Redesigning a minibinder against a Xylanibacillus composti DUF2553 protein

The target was a DUF2553 family protein from Xylanibacillus composti, or possibly one domain of it.

Target sequence: MQIHIEQASMERTEDKRFVGKVYVRVEGHKQPYEIIVDSKNMKDWGYALYFQRDSGPEEEIDALDAYIDEHEDVFERIVQAAKDAYQEGKERD

Starting minibinder sequence: MITFEEARERLLRVLEENGFSGARIEIVPDEENDSVRILIYEEEEPDQPRIKMDMTIDDFRDEDSFEIVLRLLDRYLEKGGDLHYVYIRIRREQ

Predicted complex (target, then binder):
């Protein structure tokens, strides 16, 4: 499965959490995805996966979820994109 | 530490606050695999869960980890209830 990270951002919320938003497109899938990651410590993450704008086929999002769950390096790549975006924002300041 | 009953009550509260009345919640522990799956169904589609959550039993019982799940659910519901299928997981780096 070829996963393309289209855009990533991360902010630190008022309650001192790290919340990242990562837009993902999968080659051959009909609709793009949004992934939200949330953590206090950048080590223990909650994440949510859903369609970015319009719902696509259930079998396609189900396959993406399974792929991320089975491939730790893919999850780490998604989180790292958000971390990199956060760090770039801090360096400008 | 939270109980299954407490978890259900907190999930229902978030759902109701976002206009998801009549939702059905199924909490399925699997002690052999140290996991909990939570499935949430809309009244109009009783055979197909709209929301699927997976975490370890330890994460389910941990207040901070379960709060993350509730935050992610609330964010998804706020975005727009017309988007079908969301997957929520707790995951550790490493």
């Amino acid at each position: 499965m070829q996963i393309h990270i289209e855009q990533a951002s991360m902010e630190r919320t008022e309650d001192k959490r790290f919340v990242g938003k990562v837009y993902v497109r999968v080659e051959g899938h009909k609709q793009p995805y949004e992934i939200i990651v949330d953590s206090k410590n950048m080590k223990d993450w909650g994440y949510a996966l859903y369609f970015q704008r319009d719902s696509g086929p259930e079998e396609e999002i189900d396959a993406l979820d399974a792929y991320i769950d089975e491939h730790e390096d893919v999850f780490e790549r998604i989180v790292q994109a958000a971390k990199d975006a956060y760090q770039e924002g801090k360096e400008r300041d | 530490m939270i109980t299954f009953e407490e978890a259900r009550e907190r999930l229902l509260r978030v759902l109701e606050e976002n206009g998801f009345s009549g939702a059905r919640i199924e909490i399925v522990p699997d002690e052999e695999n140290d996991s909990v799956r939570i499935l949430i169904y809309e009244e109009e589609e009783p055979d197909q869960p709209r929301i699927k959550m997976d975490m370890t039993i330890d994460d389910f019982r941990d207040e901070d980890s379960f709060e993350i799940v509730l935050r992610l659910l609330d964010r998804y519901l706020e975005k727009g209830g017309d988007l079908h299928y969301v997957y929520i997981r707790i995951r550790r780096e490493q």

The site comprised a beta sheet, including the target strand from Asp44 to Phe51, and neighbouring helices bearing Glu58, Asp62, Asp65 and Asp69. The 94-residue binder laid its third helix on the sheet and paired its fourth strand with that target strand. All structures, and all verdicts on binding, were computed rather than measured. Every replacement below was made in the binder, with the starting design serving as the first lead.

Round 1. The replacements p.Tyr87Arg and p.Arg91Met came together in the fourth strand. Tyr87 had touched target Ile61, Asp62 and Asp65, while Arg91 had touched target Tyr47, Phe75 and the Ile68 backbone. Predicted binding was better than that of the starting design, and this variant became the current lead. Arg87 formed salt bridges with target Glu58 and Asp62, and Met91 nestled against target Tyr47, Ile68 and Phe75. Charge matching and nonpolar packing were both plausible explanations, but their contributions could not be separated.

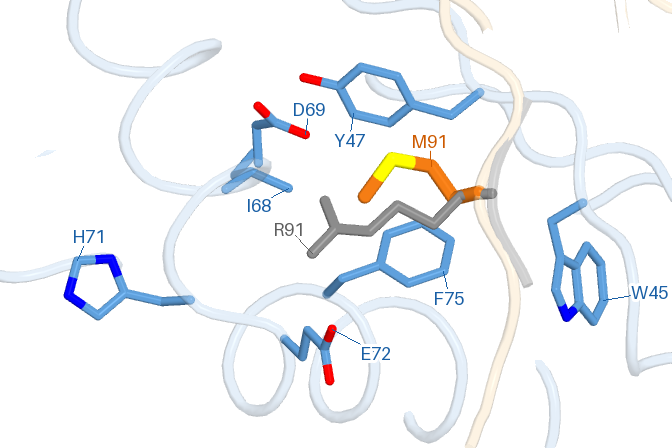
The p.Arg91Met replacement near target Tyr47, Ile68 and Phe75, with the old side chain gray, the new one orange and target residues blue. The close-ups each come from a single predicted structure, whose polar contacts are dashed; the discussion ignores those that don't recur across predictions.

Round 2. With p.Arg87Gly, the binder gave up the side chain that had reached target Glu58, Asp62 and Asp65. Interaction was predicted to be strongly disfavoured, and the current lead stayed. Gly87 kept only the backbone hydrogen bonding to target Leu49, and binder Tyr85 lost touch with target Phe51. Strand pairing alone was apparently insufficient here, and glycine's flexibility may have added to the cost.

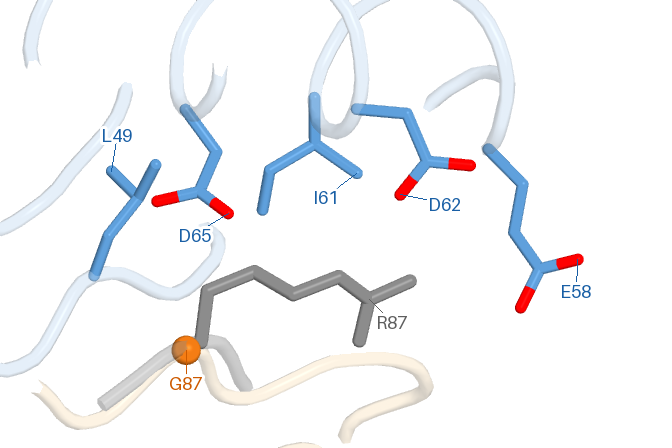
The p.Arg87Gly replacement beside target Leu49, Glu58, Asp62 and Asp65.

Round 3. The replacement p.Gln94Arg altered the last residue, which had hydrogen-bonded to target Glu72 and, through its backbone, Glu76. The binder's grip was expected to hold, so the replacement was not kept. Arg94 merely rested against Glu72 without a salt bridge, perhaps because a chain end is too mobile to fix one.

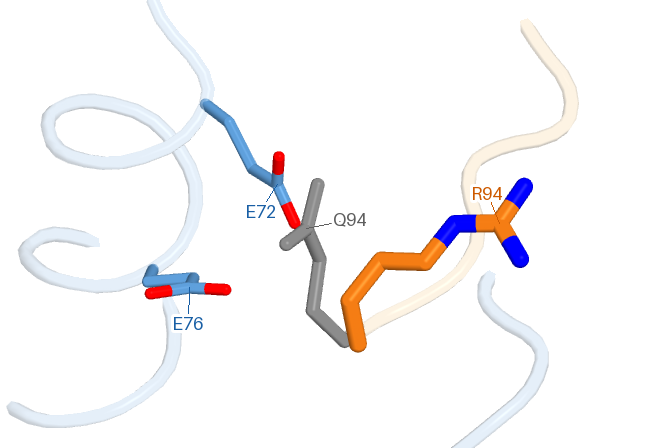
The p.Gln94Arg replacement near target Glu72 and Glu76.

Round 4. Next, p.Val86Phe enlarged a fourth-strand residue that had lain against target Tyr50. Modelled binding was worse than that of the current lead, which was retained. Phe86 touched target Ala48 as well as Tyr50, but binder Ile88 lost its own contact with Ala48. The ring probably crowded a space already suited to a compact side chain.

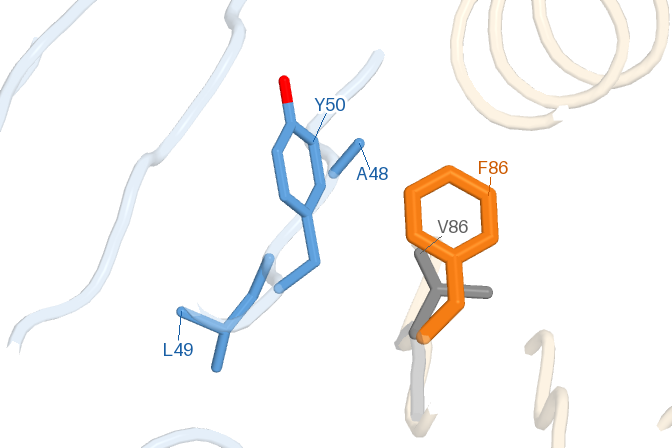
The p.Val86Phe replacement beside target Ala48, Leu49 and Tyr50.

Round 5. This round combined p.Gln48Lys and p.Arg71Ser. Gln48, in a loop, had hydrogen-bonded to target Glu58; Arg71, in the third helix, had paired with target Asp15 and Asp38 while lying near the like-charged Arg17. Interaction was predicted to be essentially unaffected, and neither replacement was kept. Lys48 made a salt bridge with Glu58 and Ser71 a hydrogen bond with Asp38. The helix gained packing while the binder's tail lost contacts with target Lys43 and Asp44, so gains and losses may have cancelled.

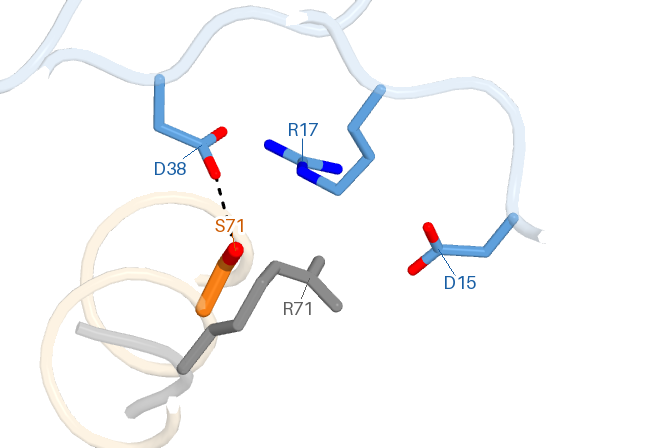
The p.Arg71Ser replacement near target Asp15, Arg17 and Asp38.

Round 6. At the end of the fourth strand, p.Arg92Lys changed a residue that had formed a salt bridge with target Asp44. The computed hold stayed about the same, as did the choice of lead. Lys92 found no stable partner, and binder Glu93 let go of target Lys43, Trp45 and Lys83. These peripheral contacts seemed to contribute little.

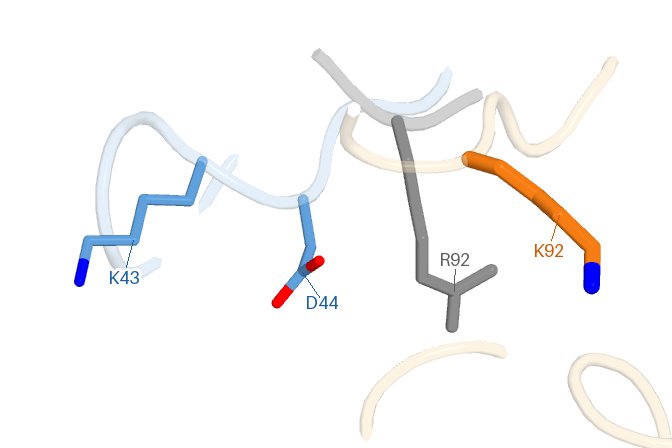
The p.Arg92Lys replacement near target Lys43 and Asp44.

Round 7. The replacement p.Gly80Ala added a methyl group in the loop after the third helix, where glycine had made no lasting target contact. Predicted binding surpassed that of the current lead, and the variant took its place. Ala80 made no lasting contact either, so the contacts did not explain the gain. Alanine restricts backbone motion and may have steadied the loop.

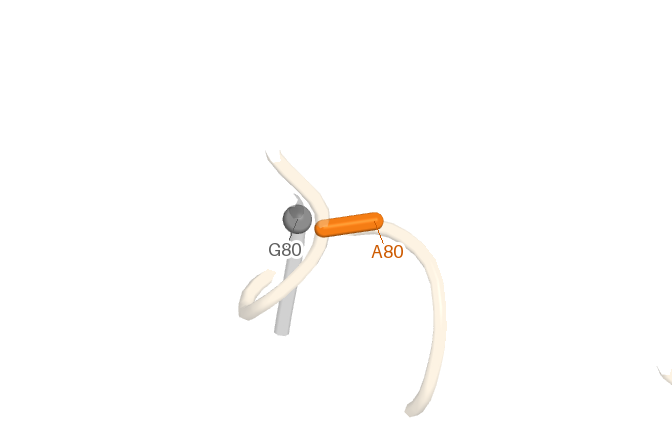
The p.Gly80Ala replacement, with no target residue close enough to be drawn.

Round 8. Here p.Ile51Val accompanied p.Tyr76Phe. Ile51, in the third strand, had no persistent target contact, whereas Tyr76, in the third helix, had leaned on target Tyr50. Interaction was predicted to be disfavoured, and the pair was dropped. Phe76 still met Tyr50 and Val51 remained out of contact, but binder Lys52 lost its salt bridge with target Glu58. Altered internal packing or the missing hydroxyl could have been responsible.

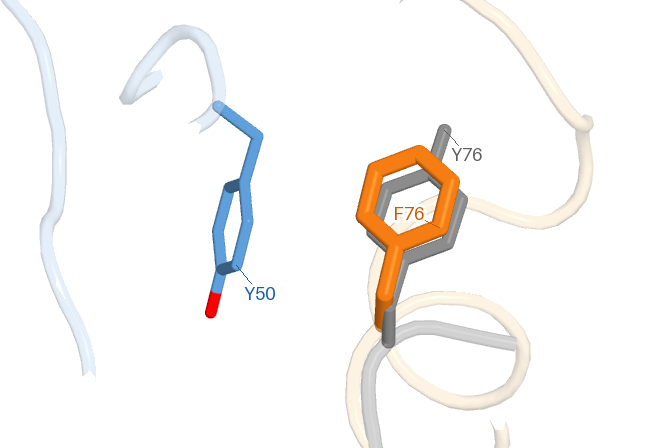
The p.Tyr76Phe replacement beside target Tyr50.

Round 9. The replacements p.Tyr85Met and p.Arg87Glu were tested together. Tyr85, in the loop before the fourth strand, had touched target Phe51, Glu58 and Ile61, and Arg87 had paired with target Glu58 and Asp62. The hold was expected to loosen greatly, so the current lead stood. Met85 no longer reached Phe51, and Glu87 placed negative charge beside target Asp62 and Asp65. Repulsion was a likely cause, although lost aromatic packing may have shared the blame.

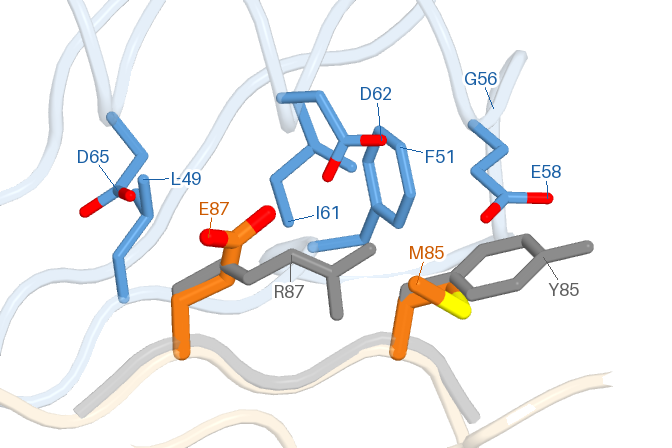
The p.Tyr85Met and p.Arg87Glu replacements near target Phe51, Glu58, Ile61, Asp62 and Asp65.

Round 10. This time p.Arg71Ser was made alone, removing an arginine that had paired with target Asp38 beside target Arg17. Computed binding was on par with the current lead, which was kept. Ser71 hydrogen-bonded to Asp38 and still touched Arg17, while contacts shifted elsewhere. Relief from repulsion may have offset the lost salt bridge.

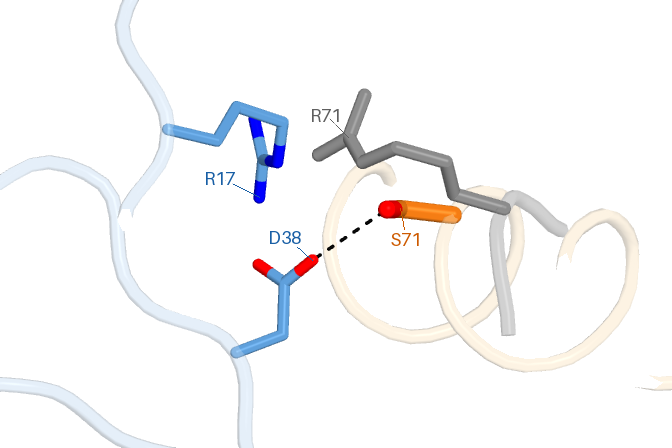
The p.Arg71Ser replacement beside target Arg17 and Asp38.

Round 11. The next variant carried p.Lys79Asp and p.Ile90Val. Lys79, in the third helix, had paired with target Glu34 near the like-charged Lys21; Ile90, in the fourth strand, had only grazed target Trp45 and Gly46. Interaction was predicted to be little affected, and neither was adopted. Asp79 had no regular partner, and Val90 grazed the same residues. As at position 71, attraction and repulsion may have been balanced around the lysine.

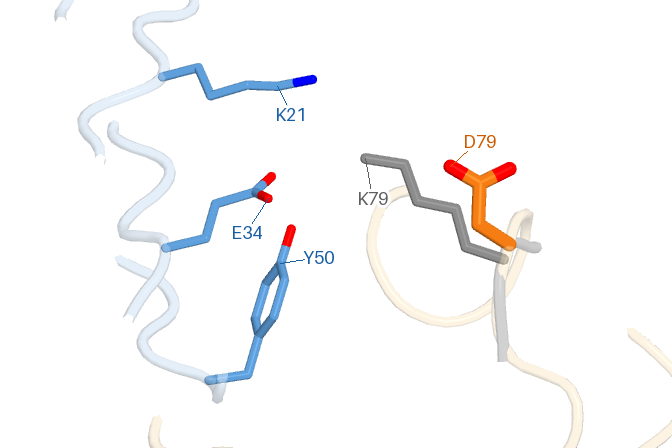
The p.Lys79Asp replacement near target Lys21, Glu34 and Tyr50.

Round 12. In the second strand, p.Arg37Gln neutralised a residue with no sustained target contact. The modelled grip held, leaving the current lead in place. Gln37 also stayed clear of the target, which probably explained the indifference.

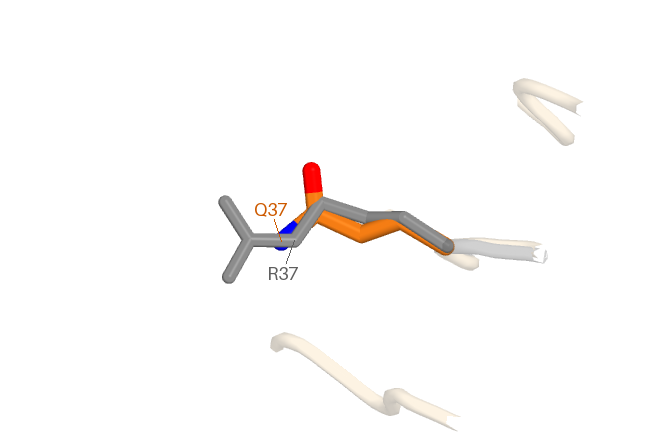
The p.Arg37Gln replacement, with no target residue near enough to be drawn.

Round 13. With p.Arg87His, a ring replaced the arginine that had bridged to target Glu58 and Asp62. Predicted binding matched that of the current lead, so arginine stayed. His87 pressed against target Ile61 and hydrogen-bonded to target Asp62 and Asp65. Set beside glycine and glutamate, this suggested that the position needed a substantial hydrogen-bond donor, though not necessarily a full positive charge.

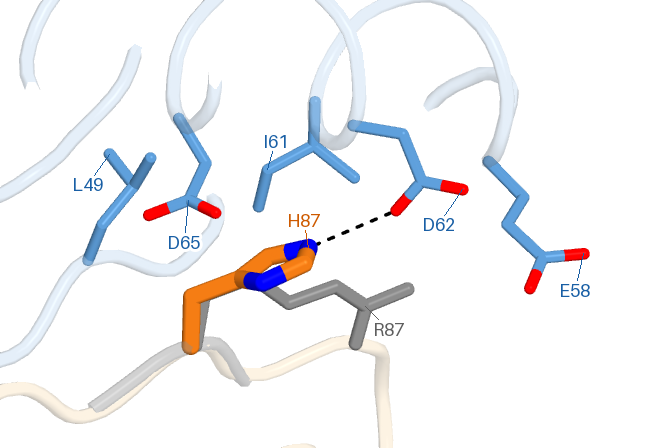
The p.Arg87His replacement beside target Ile61, Asp62 and Asp65.

Round 14. Here p.Lys79Asp was joined by p.Arg92Asn, changing the residues that had paired with target Glu34 and Asp44, respectively. Interaction was computed to be about unchanged, and the variant was set aside. Asp79 again lacked a partner, Asn92 only brushed Asp44, and binder Glu93 lost its contacts. These salt bridges at the margins appeared dispensable.

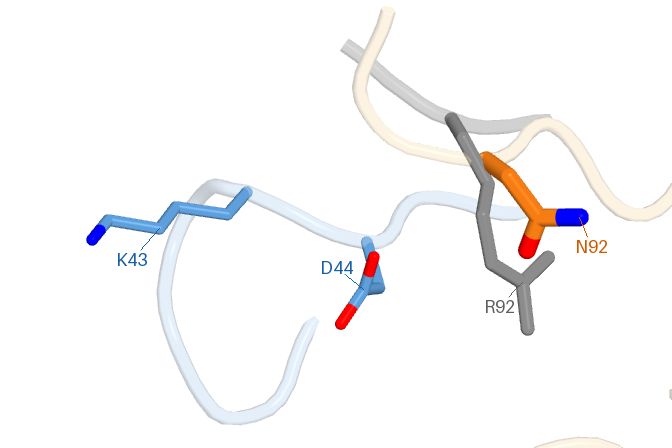
The p.Arg92Asn replacement near target Lys43 and Asp44.

Round 15. The replacements p.Arg89Lys and p.Arg92His both fell in the fourth strand. Arg89 had lain on target Tyr47 and paired with target Asp65 and Asp69, while Arg92 had paired with target Asp44. The grip was expected to hold, and the current lead remained. Lys89 preserved the salt bridges and Tyr47 contact, and His92 hydrogen-bonded to Asp44, so similar chemistry probably did a similar job.

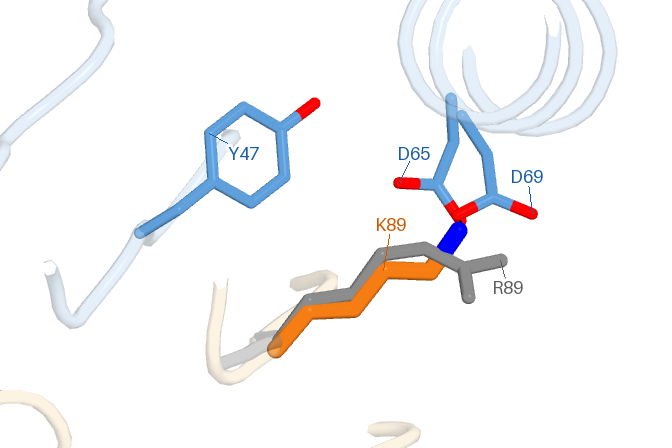
The p.Arg89Lys replacement beside target Tyr47, Asp65 and Asp69.

Round 16. On its own, p.Arg89Lys again changed the arginine facing target Tyr47, Asp65 and Asp69. Modelled binding was level with the current lead, and the replacement was not carried forward. Lys89 kept these partners, suggesting that either long, positive side chain suited the acidic pair.

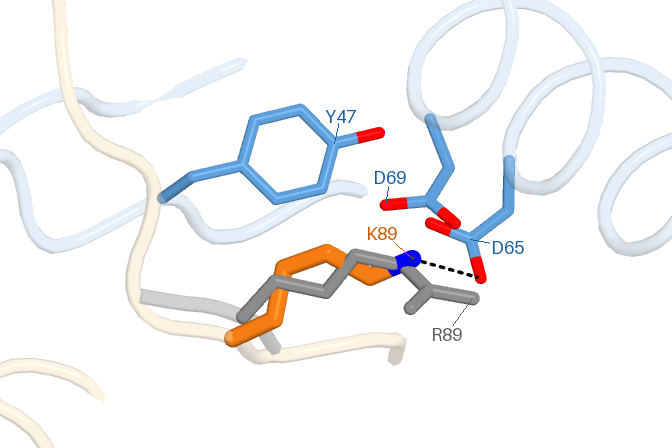
The single p.Arg89Lys replacement near target Tyr47, Asp65 and Asp69.

Round 17. The replacement p.Tyr85Phe removed the hydroxyl from the ring lying against target Phe51, Glu58 and Ile61. Interaction was predicted to be unaffected, so tyrosine stayed. Phe85 touched the same residues, implying that the hydroxyl added little.

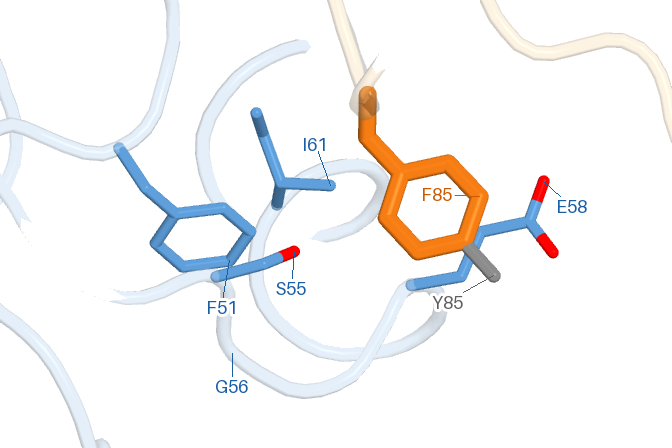
The p.Tyr85Phe replacement beside target Phe51, Glu58 and Ile61.

The best design was the lead from round 7, carrying p.Gly80Ala, p.Tyr87Arg and p.Arg91Met. Its predicted binding was far better than that of the starting design, and its interface was modelled with confidence.

Final sequence: MITFEEARERLLRVLEENGFSGARIEIVPDEENDSVRILIYEEEEPDQPRIKMDMTIDDFRDEDSFEIVLRLLDRYLEKAGDLHYVRIRIMREQ

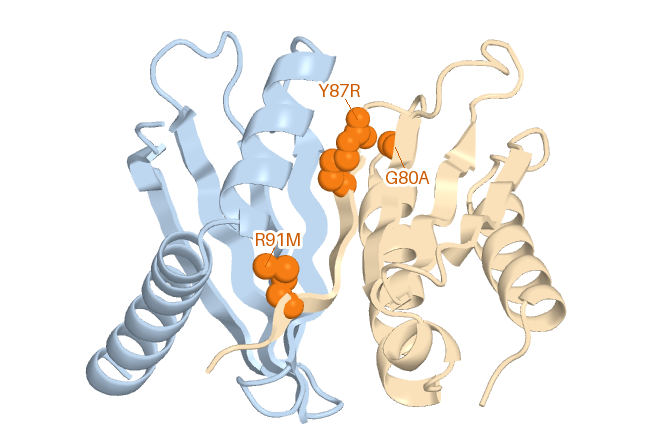
The whole final complex, with the target pale blue, the binder pale orange and side chains differing from the start shown as orange spheres.

Overall, the predictions favoured a binder strand whose positions 87, 89 and 91 paired with the backbone of target Leu49, Tyr47 and Trp45. Facing the target's acidic patch, they favoured arginine or histidine at 87 and arginine or lysine at 89, although no uncharged residue was tried at 89. The leading design also had methionine at 91 against target Tyr47 and Phe75, an aromatic ring at 85, compact valine at 86 and alanine at 80. Binder Leu72 and Tyr76 rested on the target sheet, while positions 37, 71, 79, 92 and 94 tolerated the changes tried. The predictions argued against glycine at 87 and a bulky ring at 86. They also argued against glutamate at 87 combined with methionine at 85, and against valine at 51 combined with phenylalanine at 76.